User: The target is an antibiotic biosynthesis monooxygenase from Leptotrichia wadei, and the binder is a 90-residue minibinder. How does the starting design sit?

Target: MQTRNTRVNYVTVDVKEGFNDAFREIVLDEMKQSIKKEEGVYVIYGVTAKENRDKWYFLEIYENEKAYQKHRKTAHFKKYIEQTENIIENKEFINIEGVKLLNKGNLNYVK

Starting binder: MIKPIKLSAEEVKKYKNINFFSLKGMEEADKLLEEYFKDDKVDYPSLYKNKKTGDFYAVGFPDDEELSEEDEEEFLEEYEDIEDYFEAKN

Predicted structure:
Amino acid sequence: MQTRNTRVNYVTVDVKEGFNDAFREIVLDEMKQSIKKEEGVYVIYGVTAKENRDKWYFLEIYENEKAYQKHRKTAHFKKYIEQTENIIENKEFINIEGVKLLNKGNLNYVK
Amino acid sequence: MIKPIKLSAEEVKKYKNINFFSLKGMEEADKLLEEYFKDDKVDYPSLYKNKKTGDFYAVGFPDDEELSEEDEEEFLEEYEDIEDYFEAKN
Repeated sequence: MQTRNTRVNYVTVDVKEGFNDAFREIVLDEMKQSIKKEEGVYVIYGVTAKENRDKWYFLEIYENEKAYQKHRKTAHFKKYIEQTENIIENKEFINIEGVKLLNKGNLNYVK
Repeated sequence: MIKPIKLSAEEVKKYKNINFFSLKGMEEADKLLEEYFKDDKVDYPSLYKNKKTGDFYAVGFPDDEELSEEDEEEFLEEYEDIEDYFEAKN
């Protein structure tokens, strides 16, 4: 649940040409593991630009600052880093503040 | 309680050369941070900067039962996470 201490990240990733399918497989697994294994990972949304499949945007919401730092030290996060460090061209954390974070409850997406 | 430990200028230099986009760099940073708390029980040692002084700190978190919202709020008023800063500069 959102509190004053909820940590919100907005991250962009530029994937090297030719590696989008590999990156997609890797990042989707890491996102699933984070949600499954970490009580403090509330939301990870990943999307791509319609005009550029190699440009990724992630909105991440963690219970608090400690939960975010825990996430960075997990085996599944470190596996993601190991598998992607040579196929990411650029990564940027955009300095943002969460104003209001609303949802209707659990979201299930079917392709 | 959240435990900030001030880094010396020499220690800060070690972190500025770490590639946080690589597994090797992340593990190197973790080892350096853990040394500050080898005699203490803290969770997830991390790198922060004091907003007023600009000094860098290794920060350890207490057990979840001991971590209050008020303590974390006070901490975040004074300190900011800079691990992302080192990632952007590599």

Advisor: It lies along the target's helical stretch from Glu65 to Glu85. Binder Tyr44, Tyr48 and Phe61 pack around target Glu65, Lys66 and Gln69, while binder Leu23 and Met26 cover the far end. Acidic binder residues pair with target Arg4, Arg7, Lys66, Arg72 and Lys73. All structures and binding changes here are computed, with no measurement to confirm them.

User: What does swapping binder Glu73 to Tyr do? The glutamate, in helix 3, forms a salt bridge with target Arg4.

Advisor: Predicted binding is improved. Tyr73 packs against Arg4, and binder Glu70 takes over the salt bridge, so the design probably gains packing while keeping a charge pair. This mutant becomes the baseline.

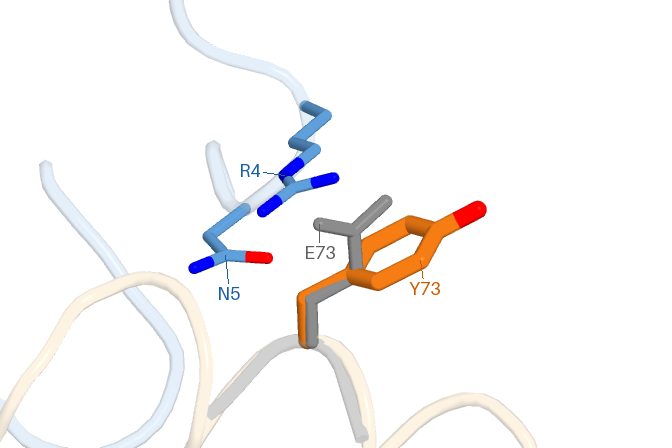
Glu73 to Tyr beside target Arg4 and Asn5, with the old side chain gray, the new one orange and target residues blue. Only one of the repeated predictions is pictured each time, with dashes for its possible hydrogen bonds; only those that persist from model to model count as bonds in the text.

User: What about Phe61 to Trp, Tyr73 to Glu and Glu80 to Asp together? Loop residue Phe61 packs on target Glu65, Lys66 and Gln69, Tyr73 rests on target Arg4, and Glu80 has no steady partner.

Advisor: The combination is computed to be unfavorable. Glu73 regains its salt bridge, Trp61 misses Gln69, and Asp80 makes no lasting contact. Undoing the earlier tyrosine gain may contribute, but no swap is isolated.

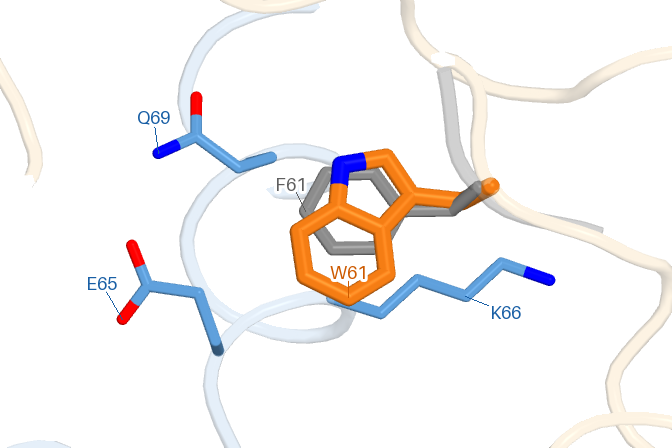
Phe61 to Trp, with target Glu65, Lys66 and Gln69.

User: And Glu83 to Gln, in a loop where the acid pairs with target Arg72?

Advisor: Predicted binding is essentially unchanged. Gln83 hydrogen-bonds to Arg72 and packs on target Phe93, which may offset the lost charge pair. The baseline stays.

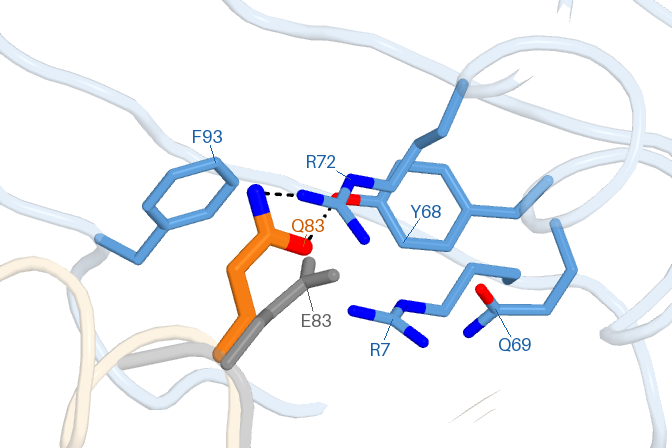
Glu83 to Gln, with target Arg7, Tyr68, Gln69, Arg72 and Phe93.

User: Take Asp64 to Glu, Tyr73 to Glu and Asp81 to Tyr. Asp64 pairs with target Lys66, and Tyr73 packs on target Arg4. Asp81, on strand 4, pairs with target Arg7 and hydrogen-bonds to target Gln69, but sits near the like charge of target Glu65.

Advisor: This set is predicted to destabilize the complex greatly. The mutant has no reliable placement on the target, so contacts cannot say which swap matters.

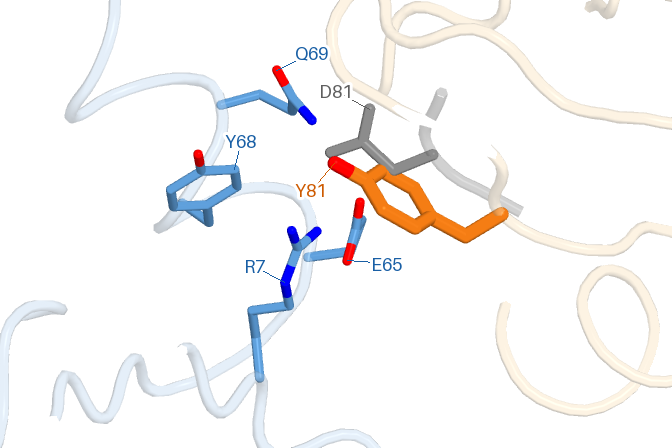
Asp81 to Tyr laid onto the baseline pose, with target Arg7, Glu65, Tyr68 and Gln69.

User: How about Tyr44 to Ala? That loop tyrosine lies against target Lys66, Gln69, Lys70 and Lys73.

Advisor: The swap is computed to be about neutral and is not kept. Ala44 retains those contacts except Lys66. Binder Asp43 and Asp64 also lose their bridges to Lys66, but Asp43 finds Lys70, perhaps compensating.

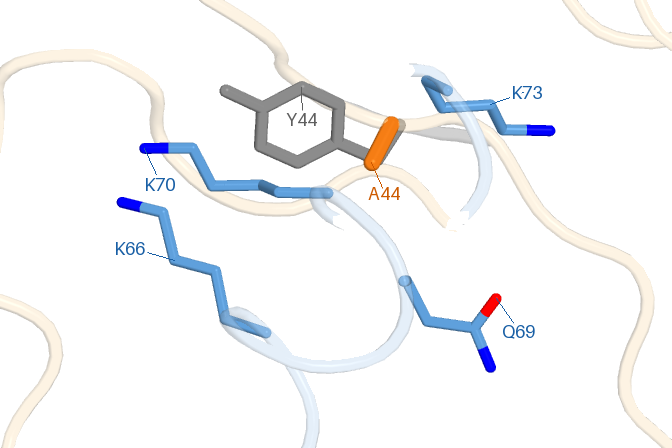
Tyr44 to Ala, with target Lys66, Gln69, Lys70 and Lys73.

User: Suppose Asp43 to Glu, Phe61 to Trp and Asp81 to Tyr come together. Asp43 pairs with target Lys66, Phe61 covers target Glu65, Lys66 and Gln69, and Asp81 binds target Arg7 and Gln69.

Advisor: Together they are predicted to stabilize the complex, and all three enter the baseline. Glu43 keeps the salt bridge and Trp61 keeps the packing. Tyr81 gives up Arg7 but packs on target Tyr68, Gln69 and Arg72, hydrogen-bonding to that arginine. Broader packing and one less acid near Glu65 could explain the gain, though no swap can take sole credit.

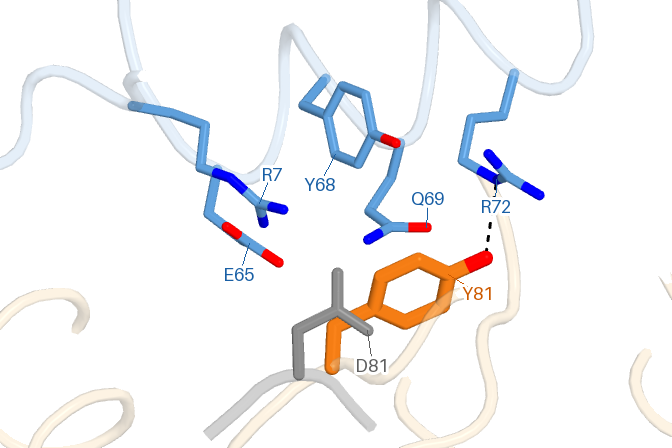
Asp81 to Tyr, with target Arg7, Glu65, Tyr68, Gln69 and Arg72.

User: What of Lys89 to Leu, a loop position with no steady target contact?

Advisor: It is computed to be favorable and joins the baseline. Leu89 makes no steady contact either. Elsewhere, binder Glu69 gains a salt bridge to target Arg4, and binder Phe21 leaves target Phe93. Shedding a positive charge may suit this basic surface, but direct contacts do not explain the result.

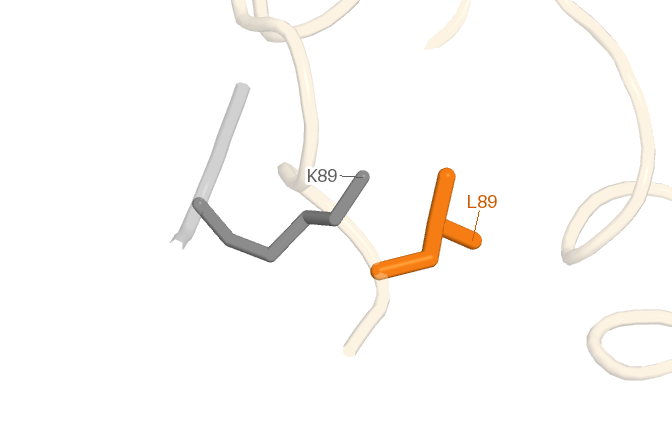
Lys89 to Leu, with the old binder laid onto the new pose and no target residue close enough to draw.

User: And Glu72 to Pro? This helix 3 glutamate packs on target Asn5 and Asn64 and hydrogen-bonds to the backbone of target Glu65.

Advisor: Predicted binding is sharply reduced. Pro72 only grazes Asn5, and binder Glu43 and Leu67 stop packing on target Lys66. Proline cannot make that side-chain hydrogen bond and probably distorts the helix.

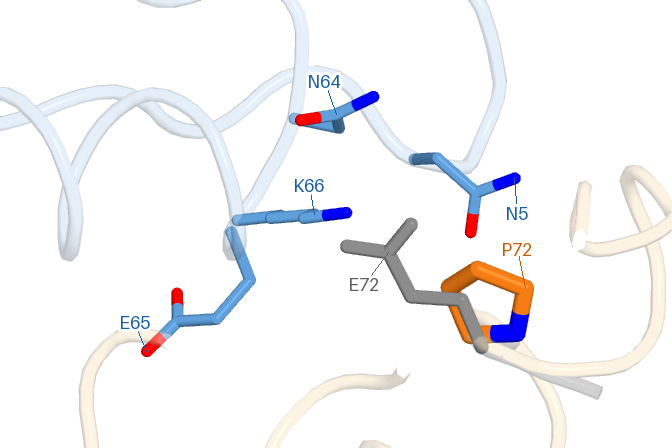
Glu72 to Pro, with target Asn5, Asn64, Glu65 and Lys66.

User: Consider Pro45 to Ala, Glu69 to Val and Asp84 to Gly. Pro45's backbone bonds to target Lys73, and Glu69 engages target Arg4 and Asn5. Loop residue Asp84 pairs with target Arg7 and Arg72 and contacts target Tyr68 and Phe93.

Advisor: The trio is computed to be strongly unfavorable. Ala45 hardly reaches Lys73, Val69 keeps only the backbone bond to Asn5, and Gly84 holds nothing steadily. These losses likely add up, in unknown shares.

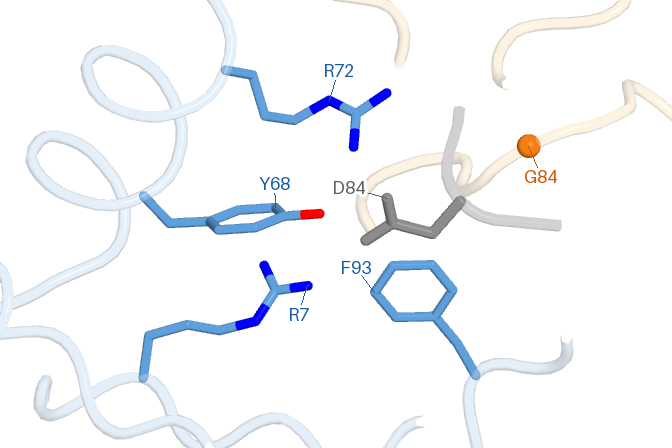
Asp84 to Gly, with target Arg7, Tyr68, Arg72 and Phe93.

User: What happens with Tyr44 to Gln? The ring still touches target Lys66, Gln69, Lys70 and Lys73.

Advisor: Predicted binding is reduced. Gln44 loses Lys66, and binder Ser46 stops packing on Gln69, although binder Asp64 gains a bridge to Lys70. Alanine also lost Lys66 with little effect in an earlier baseline, so losing the ring does not by itself explain this.

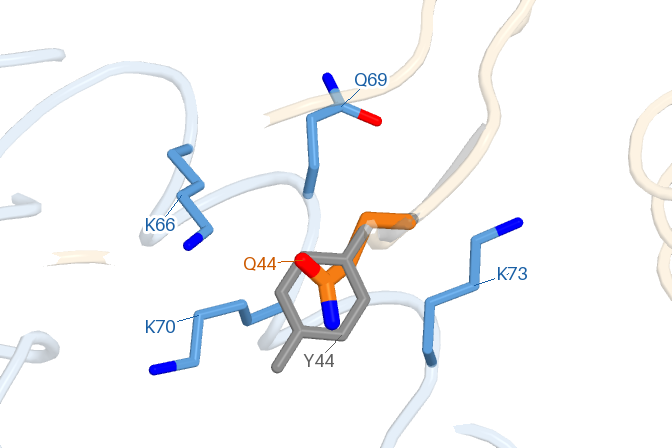
Tyr44 to Gln, with target Lys66, Gln69, Lys70 and Lys73.

User: What about Glu43 to Leu, Tyr48 to Leu and Leu76 to Glu? Glu43 pairs with target Lys66. Tyr48, on strand 2, hydrogen-bonds to target Glu65 and Gln69, and both it and Leu76 pack on Glu65.

Advisor: These swaps are predicted to destabilize the complex severely, leaving no dependable pose. The leucines cannot supply the old polar contacts, and Glu76 would put an acid beside Glu65. Any of these could contribute.

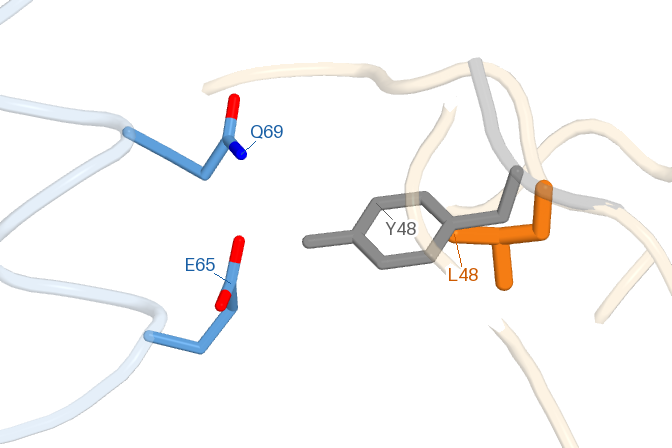
Tyr48 to Leu, with target Glu65 and Gln69.

User: And Asp84 to Val alone, where the acid contacts target Arg7, Tyr68, Arg72 and Phe93?

Advisor: Predicted binding is about the same, so the baseline stands. Val84 keeps only Phe93, while binder Tyr85 gains a hydrogen bond to Arg7 and packs on target Asn95, and binder Phe21 returns to Phe93. Neighbors apparently make up for the lost salt bridges.

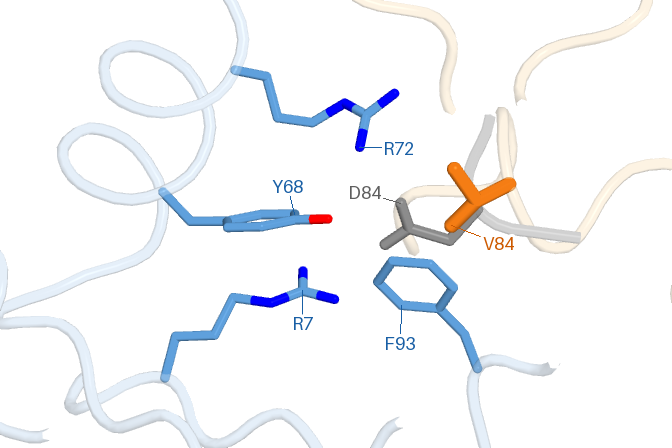
Asp84 to Val, with target Arg7, Tyr68, Arg72 and Phe93.

User: How does Pro45 to Tyr fare? The loop proline's backbone hydrogen-bonds to target Lys73.

Advisor: The swap is computed to be highly unfavorable. The backbone bond survives, but packing is lost between binder Glu43 and target Lys66, and between binder Ser46 and target Gln69. Proline may shape this loop for its neighbors, which would also fit the mutant containing Ala45.

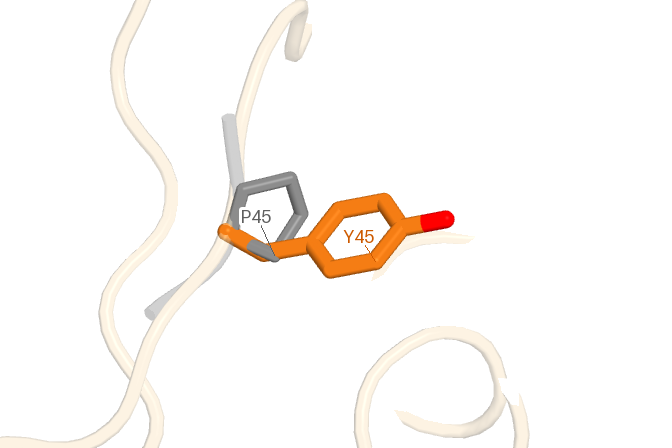
Pro45 to Tyr, with no target residue close enough to draw.

User: What about Tyr48 to Lys? The tyrosine packs on target Glu65 and hydrogen-bonds to it and to target Gln69.

Advisor: Predicted binding is greatly reduced. Lys48 forms a salt bridge with Glu65 but sits near positively charged target Arg7. Its bond to Gln69 is gone, as are binder Ser46's bond and binder Trp61's packing there. The tyrosine seems to organize this patch in a way a charge pair cannot.

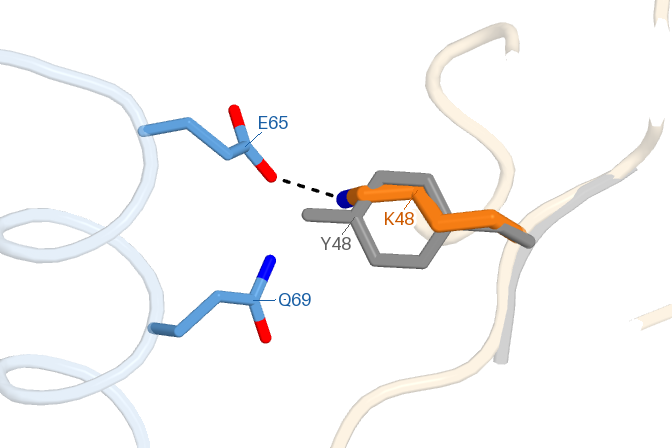
Tyr48 to Lys, with target Glu65 and Gln69.

User: And Glu83 to Arg? In this baseline the glutamate only brushes target Arg72.

Advisor: It is predicted to destabilize the complex markedly, and no trustworthy pose emerges. Since neutral glutamine was tolerated earlier, repulsion from Arg72 is a likelier cause than loss of the acid.

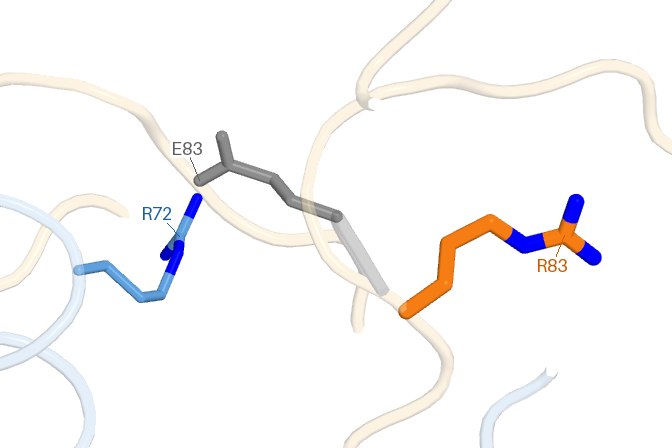
Glu83 to Arg, with target Arg72.

User: Take Tyr48 to Met, Tyr73 to Gln and Asp84 to Glu. Tyr48 holds target Glu65 and Gln69, Tyr73 lies on target Arg4, and Asp84 contacts target Arg7, Tyr68, Arg72 and Phe93.

Advisor: This mutant is computed to be very unfavorable, and its placement is uncertain. Removing both tyrosines is a plausible cause, consistent with other swaps at those positions, but the effects cannot be separated.

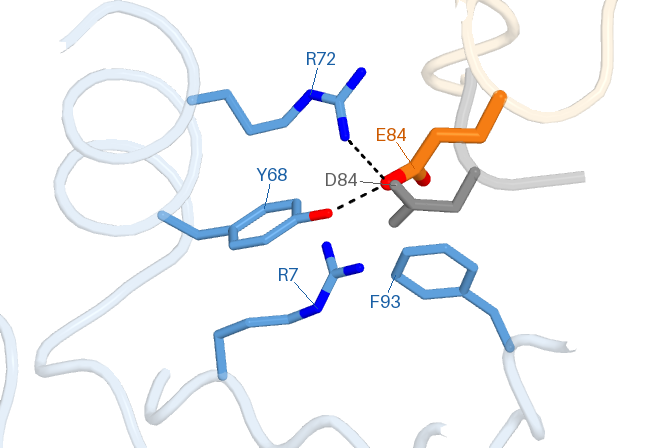
Asp84 to Glu, with target Arg7, Tyr68, Arg72 and Phe93.

User: What does Ser22 to Tyr do? The loop serine lightly touches target Ile81 and Glu85.

Advisor: Predicted binding is much reduced, with no convincing pose. A large ring may not fit beside the target helix, though no contacts are available to confirm that.

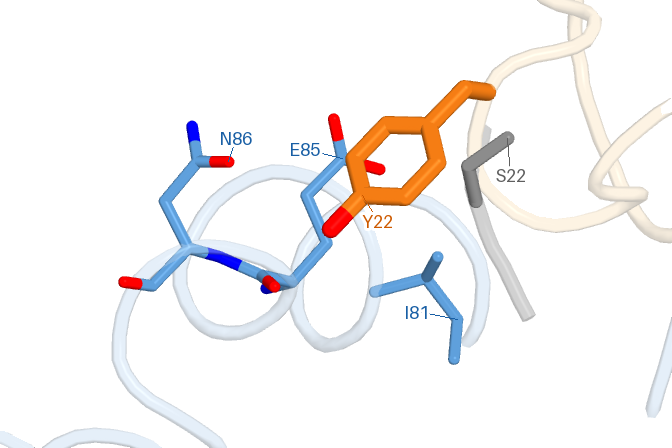
Ser22 to Tyr laid onto the baseline pose, with target Ile81, Glu85 and Asn86.

User: And Tyr73 to Asp, where the ring packs on target Arg4?

Advisor: The swap is predicted to destabilize the complex strongly, and the binder has no settled position. As with glutamate, an acid appears to be a poor substitute for a ring lying along the arginine.

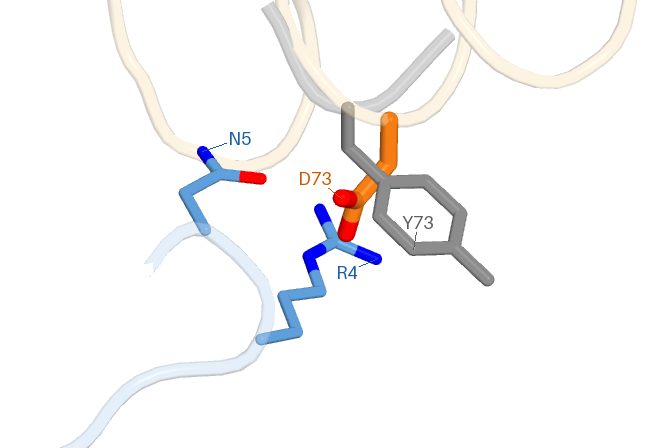
Tyr73 to Asp laid onto the baseline pose, with target Arg4 and Asn5.

User: Which design comes out best overall?

Advisor: The baseline carrying Asp43 to Glu, Phe61 to Trp, Glu73 to Tyr, Asp81 to Tyr and Lys89 to Leu. Its predicted binding is greatly improved over the start, and its interface is modelled with confidence.

Final binder: MIKPIKLSAEEVKKYKNINFFSLKGMEEADKLLEEYFKDDKVEYPSLYKNKKTGDFYAVGWPDDEELSEEDEYEFLEEYEYIEDYFEALN

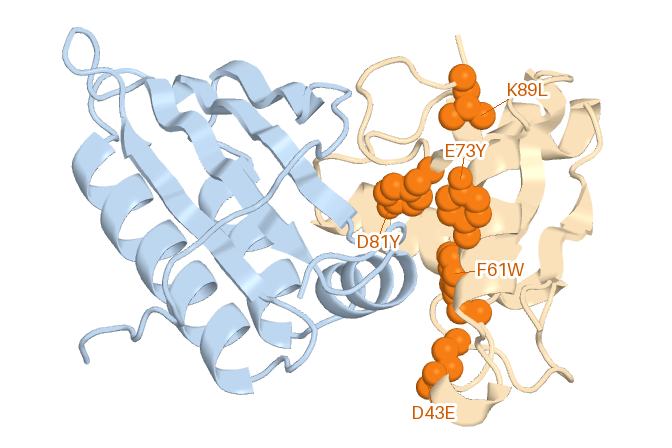
The final complex, with the target pale blue, the binder pale orange and side chains that differ from the start as orange spheres.

User: So what does this target want from a binder?

Advisor: The predictions favor aromatic packing surrounded by acidic residues. On the binder, that means Tyr48 bonding to target Glu65 and Gln69, Tyr73 against target Arg4, and Pro45 and Glu72 left in place. Trp61 over target Glu65, Lys66 and Gln69, Tyr81 against target Tyr68 and Arg72, and Glu43 at Lys66 are favored as a group. Binder Leu23 and Met26 provide hydrophobic packing at the far end, though neither is varied here.

There is some latitude, since the binder tolerates Ala44, Gln83 and Val84, and leucine is preferred to lysine at 89. The predictions argue against positive charge at binder positions 48 and 83, tyrosine at 22 or 45, glutamine at 44, proline at 72 and an acid at 73.